# Antibody Fv design against an EfeO-type cupredoxin-like domain

The target was an EfeO-type cupredoxin-like domain-containing protein from unclassified Elusimicrobiota, possibly one domain of a longer chain.

Target sequence: MNKLWVFFAVLLTVNLANAADMEFTVVAIESEGAKFWIPGSLIVKKGSKVKINRVNAIKSEPNTHGYAIDEFGIKQVIARGEPKAVTFTADKTGLFAIYCHQHPKHIGGQLLVIDK

Starting Fv: VH: DVQLQESGPSLVKPSQTLSLTCSVTGDSITRNSWSWIRKFPGNRLEYMGYVLTDGDALYNPSLKSRISITRDTSKNQYYLDLNSVTTEDTATYYCANLELDYWGQGTLVTVSA VL: DIVLTQSPATLSVTPGNSVSLSCRASQSVAKQLHWYQQKSHESPRLLIKFINKLESGIPSRFSGSGSGTDFTLSINSVETEDFGMYFCQQDKKGKYTFGGGTKLEIK

Modelled complex:
């Protein structure tokens, strides 16, 4: 058995270990004085184990931005250069706000959990 | 570690403005939002409001006409002003971070003629 | 406004026994329910966030449970240092309210 075949089998096992999860990366940016997450809205299936990587690329001060989804107990402050991940199970259907809990008046987004 | 400390008068007369200062050390106040909470005699807690990361504020609707929360980023301080106080505003006043896991020691303010 | 109702108002317990403290919300607070302890002459201390996530340095005899509108703080084998006030707090959509508190006292 050569190295390429073993390498292919290892890649398959890594993919199978990751197959139960949905993974997103969202980036905080600033445009015309507004701070927001991009992508601002996410769609997942009910029952999915979801991972959201938050990266803050805001250049101005203050260089923090909040990421909150109340219905799933997500509420974290993300500073520039200090990325954070969160994992949760999307165990209920609906449309849920994604917002900055440090400044709730800012433009927010949505998490849509569909039944299939 | 973040530390917060309240300062201001311990006695205020009715109809006056109650003014308190929260001094923050261990973090810049621009990196978070910052709260005022009070505890009445009888152990009831009331969330009063918070100053936002851009210096705007959100208030408990029951206080909206009387409350102002502001900050001075150069002093790393934020402030509570409560106008037109009555004896019912007698309480221990706390400052805290947005997450409410770091609190000041509290300062008792008595409203009395 | 979301009202949090705590019961009982006072709970007397002999050290070594277990207790449960109730917090009921007037509408769903989702997972945005947190528990605080306040001893005499001290500031409130965060015990549990997001229903059941124990804060660092809090003894494992504390636990939280519940969902939506009905929540419980449990203390397994109460110790003498546990006596004091307990408050629930919610912050759904950046709007903060506290419960009326439960006083835990020695029986």
């Amino acid at each position: 058995m050569n190295k390429l075949w073993v390498f292919f089998a290892v890649l398959l096992t890594v993919n199978l270990a990751n197959a139960a999860d949905m993974e997103f990366t969202v980036v905080a940016i600033e445009s015309e004085g507004a701070k927001f997450w991009i992508p601002g809205s996410l769609i997942v299936k009910k029952g999915s184990k979801v991972k959201i990587n938050r990266v803050n690329a805001i250049k101005s001060e203050p260089n923090t931005h909040g990421y909150a989804i109340d219905e799933f107990g997500i509420k974290q402050v993300i500073a520039r250069g200090e990325p954070k991940a969160v994992t949760f199970t999307a165990d209920k259907t609906g449309l849920f706000a994604i917002y900055c809990h440090q400044h709730p008046k800012h433009i927010g987004g949505q998490l849509l959990v569909i039944d299939k | 570690d973040v530390q917060l400390q309240e300062s201001g008068p311990s006695l205020v007369k009715p109809s006056q403005t109650l003014s308190l200062t929260c001094s923050v050390t261990g973090d810049s106040i621009t990196r978070n939002s910052w709260s005022w909470i009070r505890k009445f005699p009888g152990n009831r807690l009331e969330y009063m409001g918070y100053v936002l990361t851009d210096g705007d504020a959100l208030y408990n609707p029951s206080l909206k006409s009387r409350i102002s929360i502001t900050r001075d980023t150069s002093k790393n301080q934020y402030y509570l002003d409560l106008n037109s106080v009555t004896t019912e505003d007698t309480a221990t006043y706390y400052c805290a971070n947005l997450e409410l896991d770091y609190w000041g020691q509290g300062t008792l303010v008595t409203v009395s003629a | 406004d979301i009202v949090l109702t705590q019961s009982p108002a006072t709970l007397s317990v002999t050290p070594g026994n277990s207790v449960s403290l109730s917090c009921r919300a007037s509408q769903s607070v989702a997972k945005q329910l947190h528990w605080y302890q306040q001893k005499s002459h001290e500031s409130p201390r965060l015990l549990i966030k997001f229903i059941n996530k124990l804060e660092s340095g809090i003894p494992s005899r504390f636990s939280g449970s519940g969902s939506g509108t009905d929540f419980t703080l449990s203390i397994n084998s109460v110790e003498t240092e546990d006596f004091g006030m307990y408050f629930c707090q919610q912050d759904k959509k950046g709007k903060y309210t506290f419960g009326g508190g439960t006083k835990l006292e020695i029986k």

The site included an acidic loop (D70, E71), the strand after it (G73 to K75), a histidine-rich loop (H101 to K105) and a flank formed by P62, T64 and E82. Binder residues are marked VH or VL, and unmarked residues belong to the target. Numbering is sequential along each chain.

All structures and binding outcomes were computed, not measured. Each round made substitutions in the parent sequence, the best design up to that point.

## The CDR loops across the site

Under VH D56->N, VL A30->R and VL F50->Y, the predicted interface became far weaker in round 1. VH D56 had formed a salt bridge with K105, VL A30 had rested against the acidic loop, and VL F50 had covered G73 and K75. The variant could not be placed reliably, so its contacts offered no explanation.

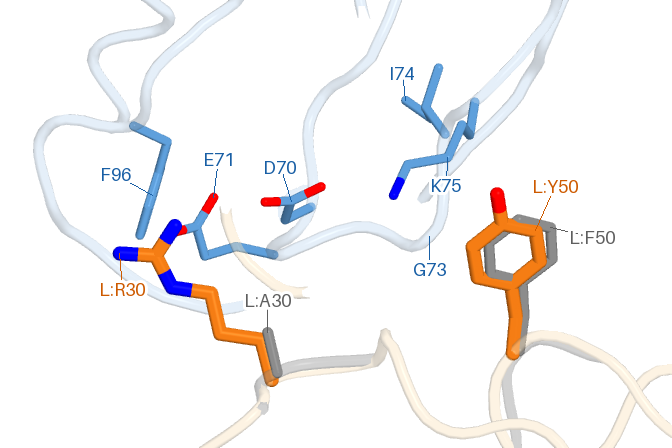
VL F50->Y and A30->R overlaid on the parent pose near D70, E71 and K75, with old side chains gray, new ones orange and target residues blue. Here and below, any dashes link polar atoms that lie close in one sampled model; the text goes by what most predictions agree on, which may be fewer bonds.

When round 2 made VH L98->G and VL G94->R, the Fv was predicted to bind far worse. The leucine had lain against H101 and Q102, while the glycine had only grazed Y99. Again no dependable pose emerged. Emptying one spot or crowding the other may have been responsible.

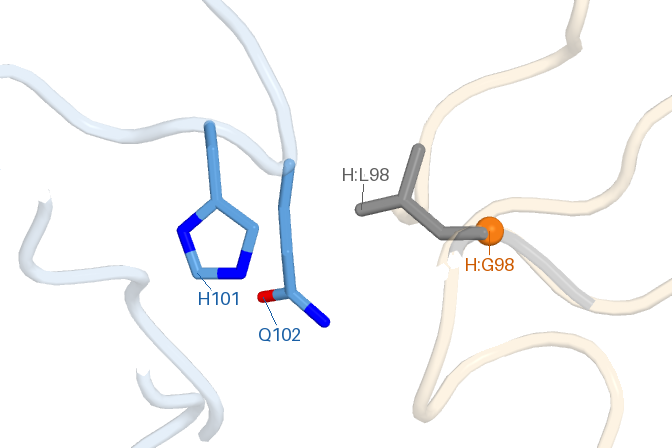
VH L98->G overlaid on the parent pose beside H101 and Q102.

For VH D54->L, VH D56->Y and VL A30->Y in round 3, computed binding was far lower. The two aspartates had supplied a hydrogen bond to H103 and the salt bridge to K105. With the variant's placement uncertain, the damage could not be traced, and the starting design remained the parent.

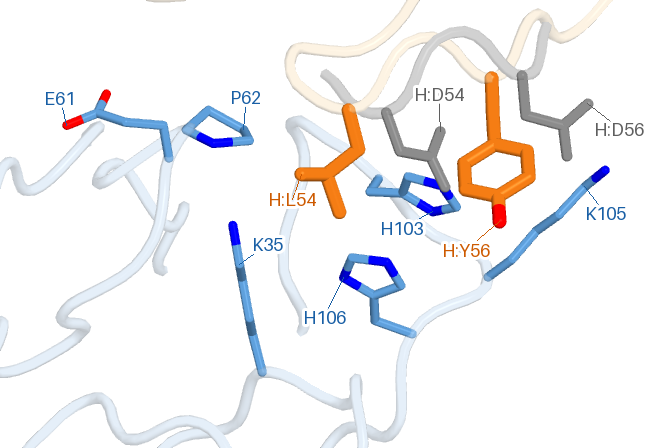
VH D54->L and D56->Y overlaid on the parent pose near H103 and K105.

## CDR-L3 and its neighbors between the two target loops

In round 4, our model suggested that VL K92->Y enhanced recognition of the target. Like the lysine, this CDR-L3 tyrosine leaned on D70, but it added a hydrogen bond to E71. VL K93 gained a salt bridge to E71 while losing a backbone bond to Y99. A ring with a polar tip apparently suited the acidic loop, and the substitution was kept.

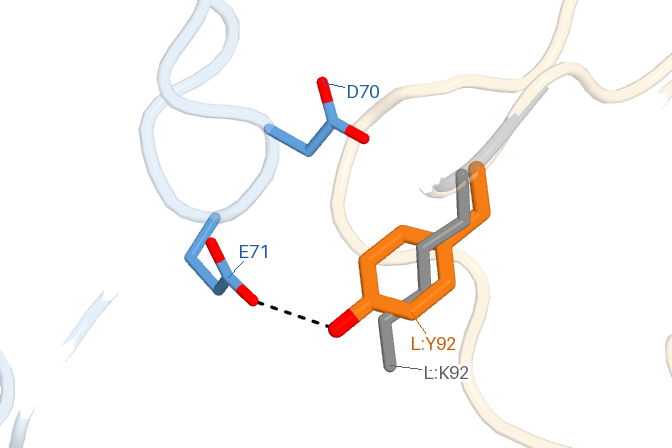
VL K92->Y beside D70 and E71.

The VH L52->Y, VL G94->N form in round 5 was predicted to grip the target more tightly. The CDR-H2 tyrosine extended the leucine's contact with H103 to Q102. The asparagine lay against H101 and hydrogen-bonded to its backbone, where glycine had offered almost nothing. These gains seemingly outweighed the contacts VH R31 lost with N63 and T64, and both substitutions entered the parent sequence.

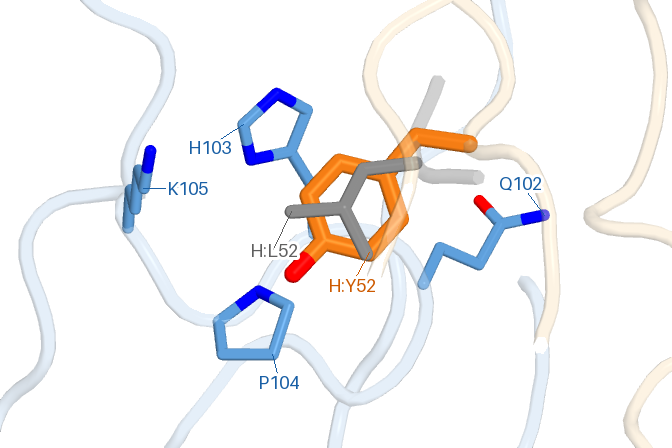
VH L52->Y beside Q102, H103 and P104.

With VL K31->L and VL Y92->N in round 6, the modelled complex seemed more loosely bound. The CDR-L1 leucine kept the lysine's contacts with F72 and G73, adding E71 and a backbone bond to D70. The asparagine bonded to D70 but gave up the tyrosine's packing and its bond to E71, plausibly the greater cost. The pair was dropped.

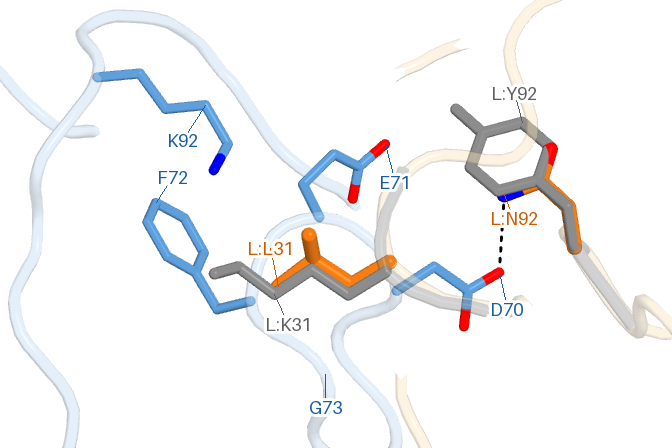
VL K31->L and Y92->N along D70 to G73.

Under VH L98->H, VH E99->Q and VL Y92->R in round 7, the predicted interface became weaker. In CDR-H3, histidine traded the leucine's packing for a bond to the H101 backbone, while VH 99 stayed peripheral. The arginine formed a salt bridge with E71, but VL K93 lost its own, so the added charge may have merely changed partners. None was retained.

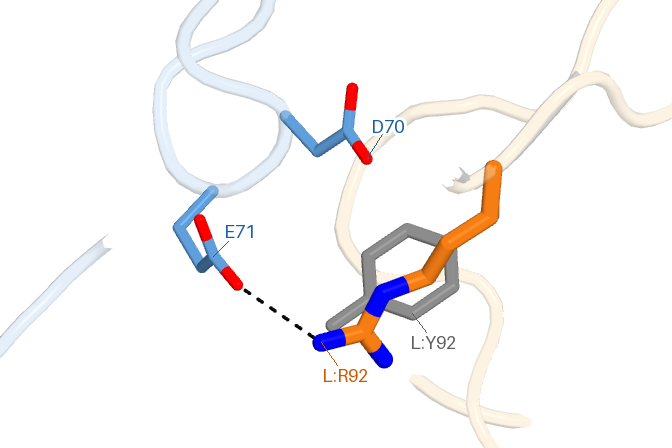
VL Y92->R beside D70 and E71.

When round 8 made VH S33->T and VL N94->Y, the Fv was expected to bind about equally well. The threonine bonded to the Q102 backbone, which the serine had only brushed in this parent. The tyrosine spread from Y99 to P104, replacing the bond to H101 with bonds to the C100 and H103 backbones. The richer contacts did not explain the flat result, and the parent stood.

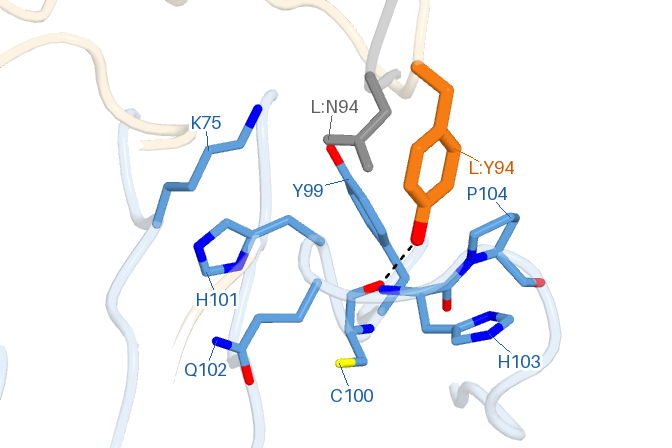
VL N94->Y against Y99 to P104.

For VH N32->I, VL D91->G and VL Y92->F in round 9, predicted binding was lower. The isoleucine gained packing on Q102. However, glycine kept only the backbone bond to K75, losing the salt bridge, and phenylalanine touched E71 without a hydroxyl to bond to it. VH R31 also lost its salt bridge to E82. These polar losses probably contributed, and the variant was set aside.

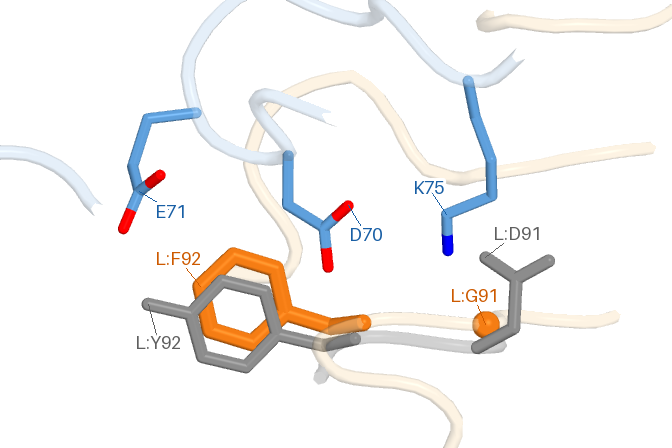
VL Y92->F and D91->G near D70, E71 and K75.

In round 10, our model suggested that VL K93->R had little effect on recognition. Arginine preserved the backbone bond to D70 and the salt bridge to E71, and added a salt bridge to D70. That extra pairing brought no evident benefit, so lysine stayed.

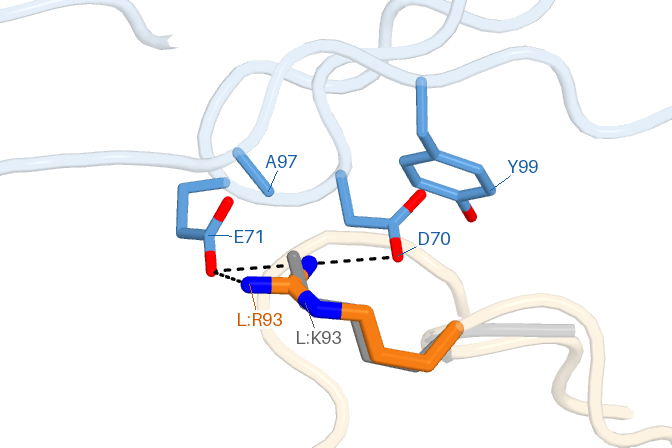
VL K93->R near D70, E71 and Y99.

## The CDR1 loops and the edges of the site

The VL A30->G form in round 11 was predicted to grip the target about as tightly. The alanine's contact with E71 faded, while VL K31 gained a backbone-to-backbone hydrogen bond with D70. The two changes may have offset each other, and the parent was unchanged.

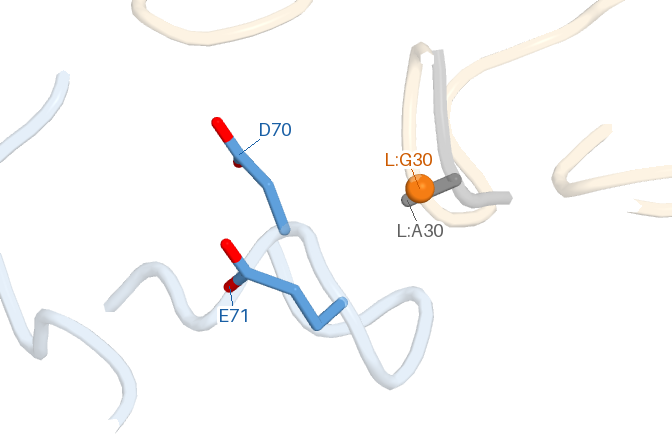
VL A30->G beside D70 and E71.

With VH T30->E, VH N32->T and VL K93->Y in round 12, the modelled complex seemed about as tightly bound. Both CDR-H1 positions remained marginal to the interface. The tyrosine exchanged the E71 salt bridge for packing on A97 and Y99 but kept the backbone bond to D70, which may have mattered more than the side chain. Nothing was carried forward.

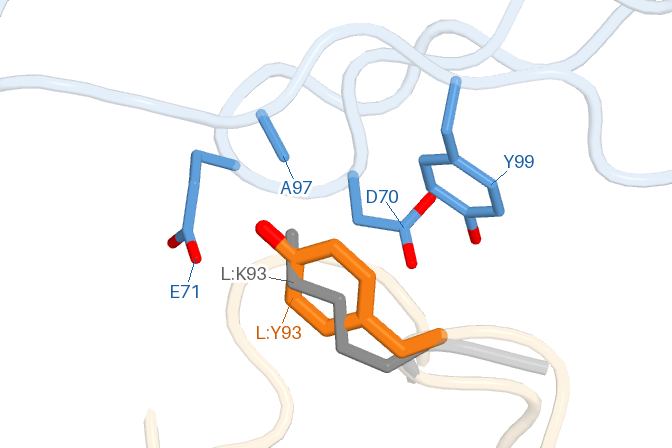
VL K93->Y near D70, E71, A97 and Y99.

Under VH R31->E, VH S33->V and VH Y52->R in round 13, the predicted interface became weaker. The glutamate touched N63 and T64 but could not replace the salt bridge to E82. The valine gained contact with Q102, while the new arginine gave up the ring's packing on Q102 and H103 and sat near the positive K105. Mismatched charges were a likely cause, and the set was discarded.

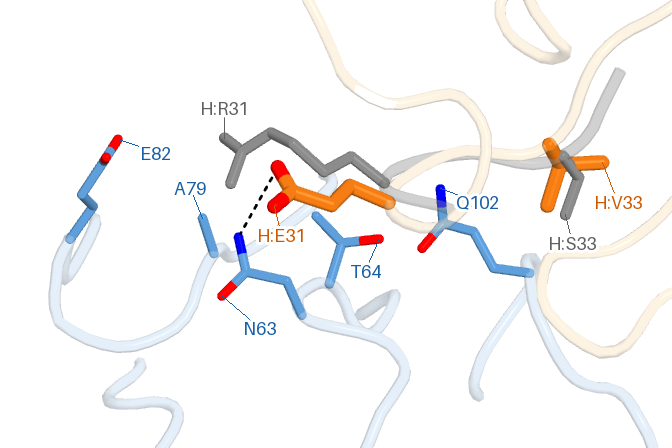
VH R31->E and S33->V near T64, E82 and Q102.

When round 14 made VL A30->G, VL Q32->M and VL K53->E, the Fv was predicted to bind better. The glycine behaved as it had alone, when it was neutral. The flexible, nonpolar methionine reached across D70, G73 and K75, where glutamine had packed only against D70. The CDR-L2 glutamate made no lasting contact, and the lysine had only skimmed G73. Methionine was the likeliest contributor, though it was never tested alone. All three joined the parent sequence.

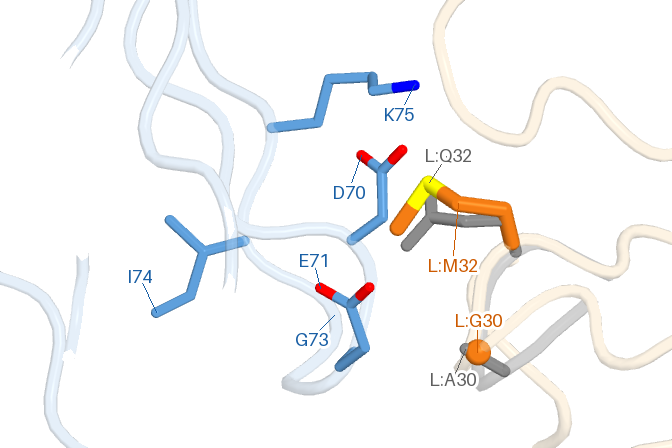
VL Q32->M and A30->G near D70, G73 and K75.

## CDR-H2, the histidine-rich loop and the VL contacts beside it

For VH Y52->W, VH T53->R and VL Y92->P in round 15, computed binding was lower. Tryptophan kept the contact with H103, and arginine kept the one with P62 but approached the like-charged K35. Proline lost most of the tyrosine's hold on the acidic loop. The VH D54 bond to H103 and the VL K93 salt bridge also disappeared. With several possible causes, no substitution was kept.

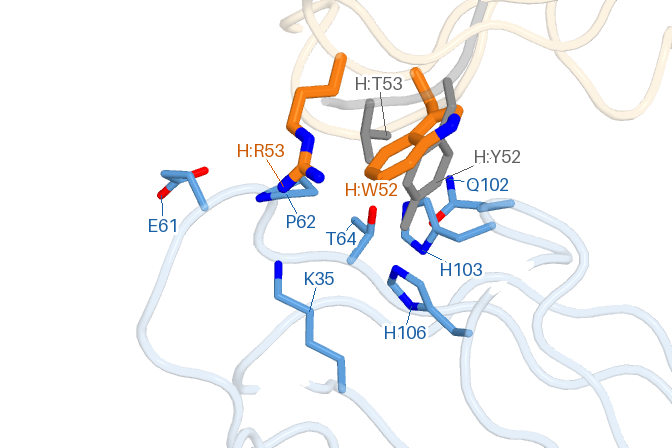
VH Y52->W and T53->R near K35, P62 and H103.

In round 16, our model suggested that VH S33->D with VL K93->R left recognition about the same. The aspartate bonded to the side chain of Q102 instead of its backbone. The arginine added links to D70 and Y99, but VH L98 and VH E99 lost their contacts with H101, perhaps cancelling the gain. The parent stood.

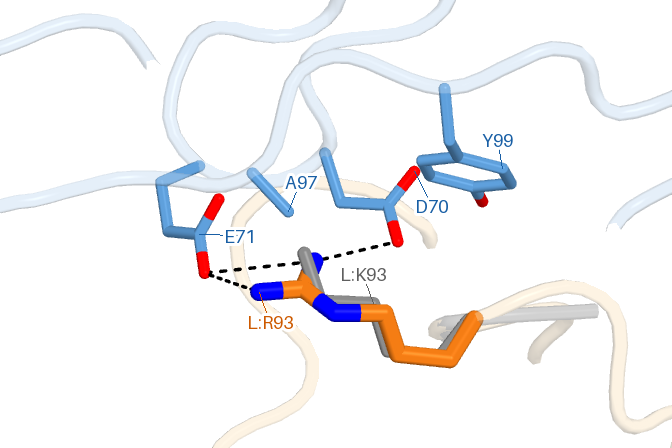
VL K93->R beside D70, E71 and Y99.

The VH Y50->F, VH D56->Y form in round 17 was predicted to grip about as tightly. Phenylalanine settled against Q102, which the tyrosine had only grazed. At VH 56, packing on H103 and P104 replaced the K105 salt bridge, suggesting that the bridge was not essential. Neither substitution was adopted.

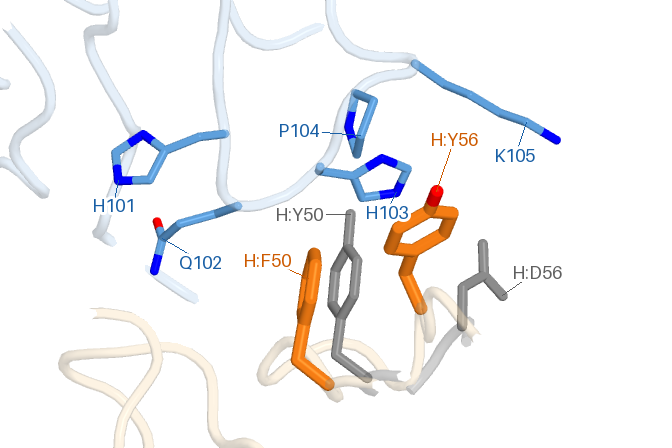
VH D56->Y and Y50->F along H101 to K105.

With VH Y52->L and VL M32->N in round 18, the modelled complex seemed far more loosely bound. Leucine still touched H103. The shorter asparagine bonded to D70 but no longer reached G73 or K75, and the VH R31 salt bridge to E82 and VH E99 bond to H101 were lost. This fitted a preference for larger side chains at these positions, without separating their effects. The pair was rejected.

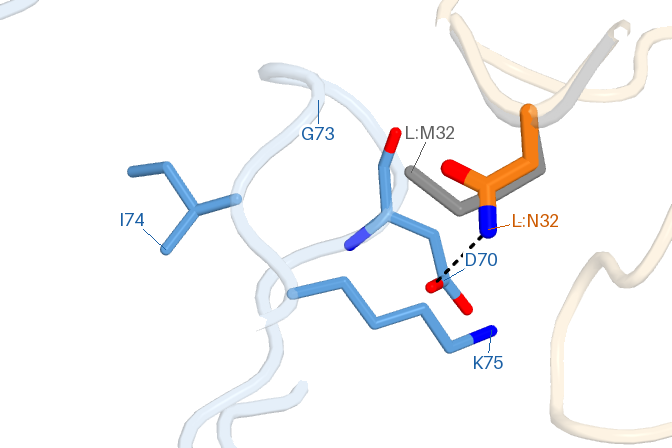
VL M32->N near D70, G73 and K75.

## The resulting interface

The best design came from round 14 and carried VH L52->Y with VL A30->G, Q32->M, K53->E, K92->Y and G94->N. It was predicted to bind far better than the starting Fv, with a confidently modelled interface.

Final Fv: VH: DVQLQESGPSLVKPSQTLSLTCSVTGDSITRNSWSWIRKFPGNRLEYMGYVYTDGDALYNPSLKSRISITRDTSKNQYYLDLNSVTTEDTATYYCANLELDYWGQGTLVTVSA VL: DIVLTQSPATLSVTPGNSVSLSCRASQSVGKMLHWYQQKSHESPRLLIKFINELESGIPSRFSGSGSGTDFTLSINSVETEDFGMYFCQQDYKNKYTFGGGTKLEIK

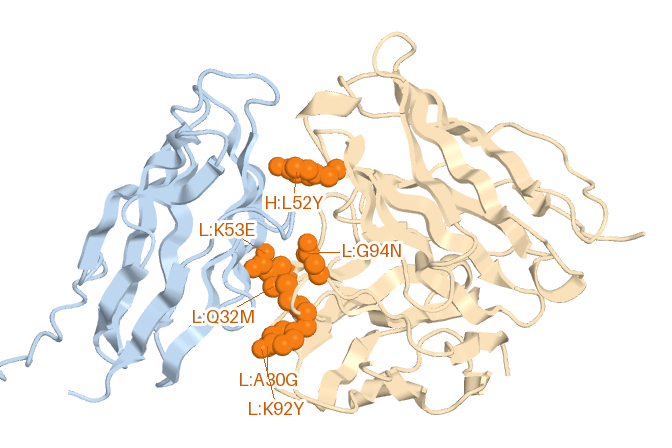
The final complex, with the target pale blue, the binder pale orange and side chains that differ from the start as orange spheres.

## What the target wants from a binder

Along the acidic loop and its strand, the predictions favored broad packing with well-placed polar groups. Tyrosine at VL 92, covering D70 and bonding to E71, had the most direct support. The best design also used a long nonpolar side chain at VL 32 and phenylalanine at VL 50 over G73 and K75, with aspartate at VL 91 pairing with K75. VL 93 held D70 through its backbone and tolerated different side chains.

At the histidine-rich loop, the predictions favored tyrosine at VH 52, leucine at VH 98 and a side chain at VL 94 able to bond to the target backbone, with VH D54 bonding to H103. On the flank, they favored arginine at VH 31 opposite E82. These preferences came from grouped substitutions and were less certain.

The predictions argued against combinations that placed positive charge near K35 or K105, removed the partners of K75 or E82, or shortened VL 32 or VL 92. Extra hydrogen bonds and salt bridges did not by themselves ensure better predicted binding.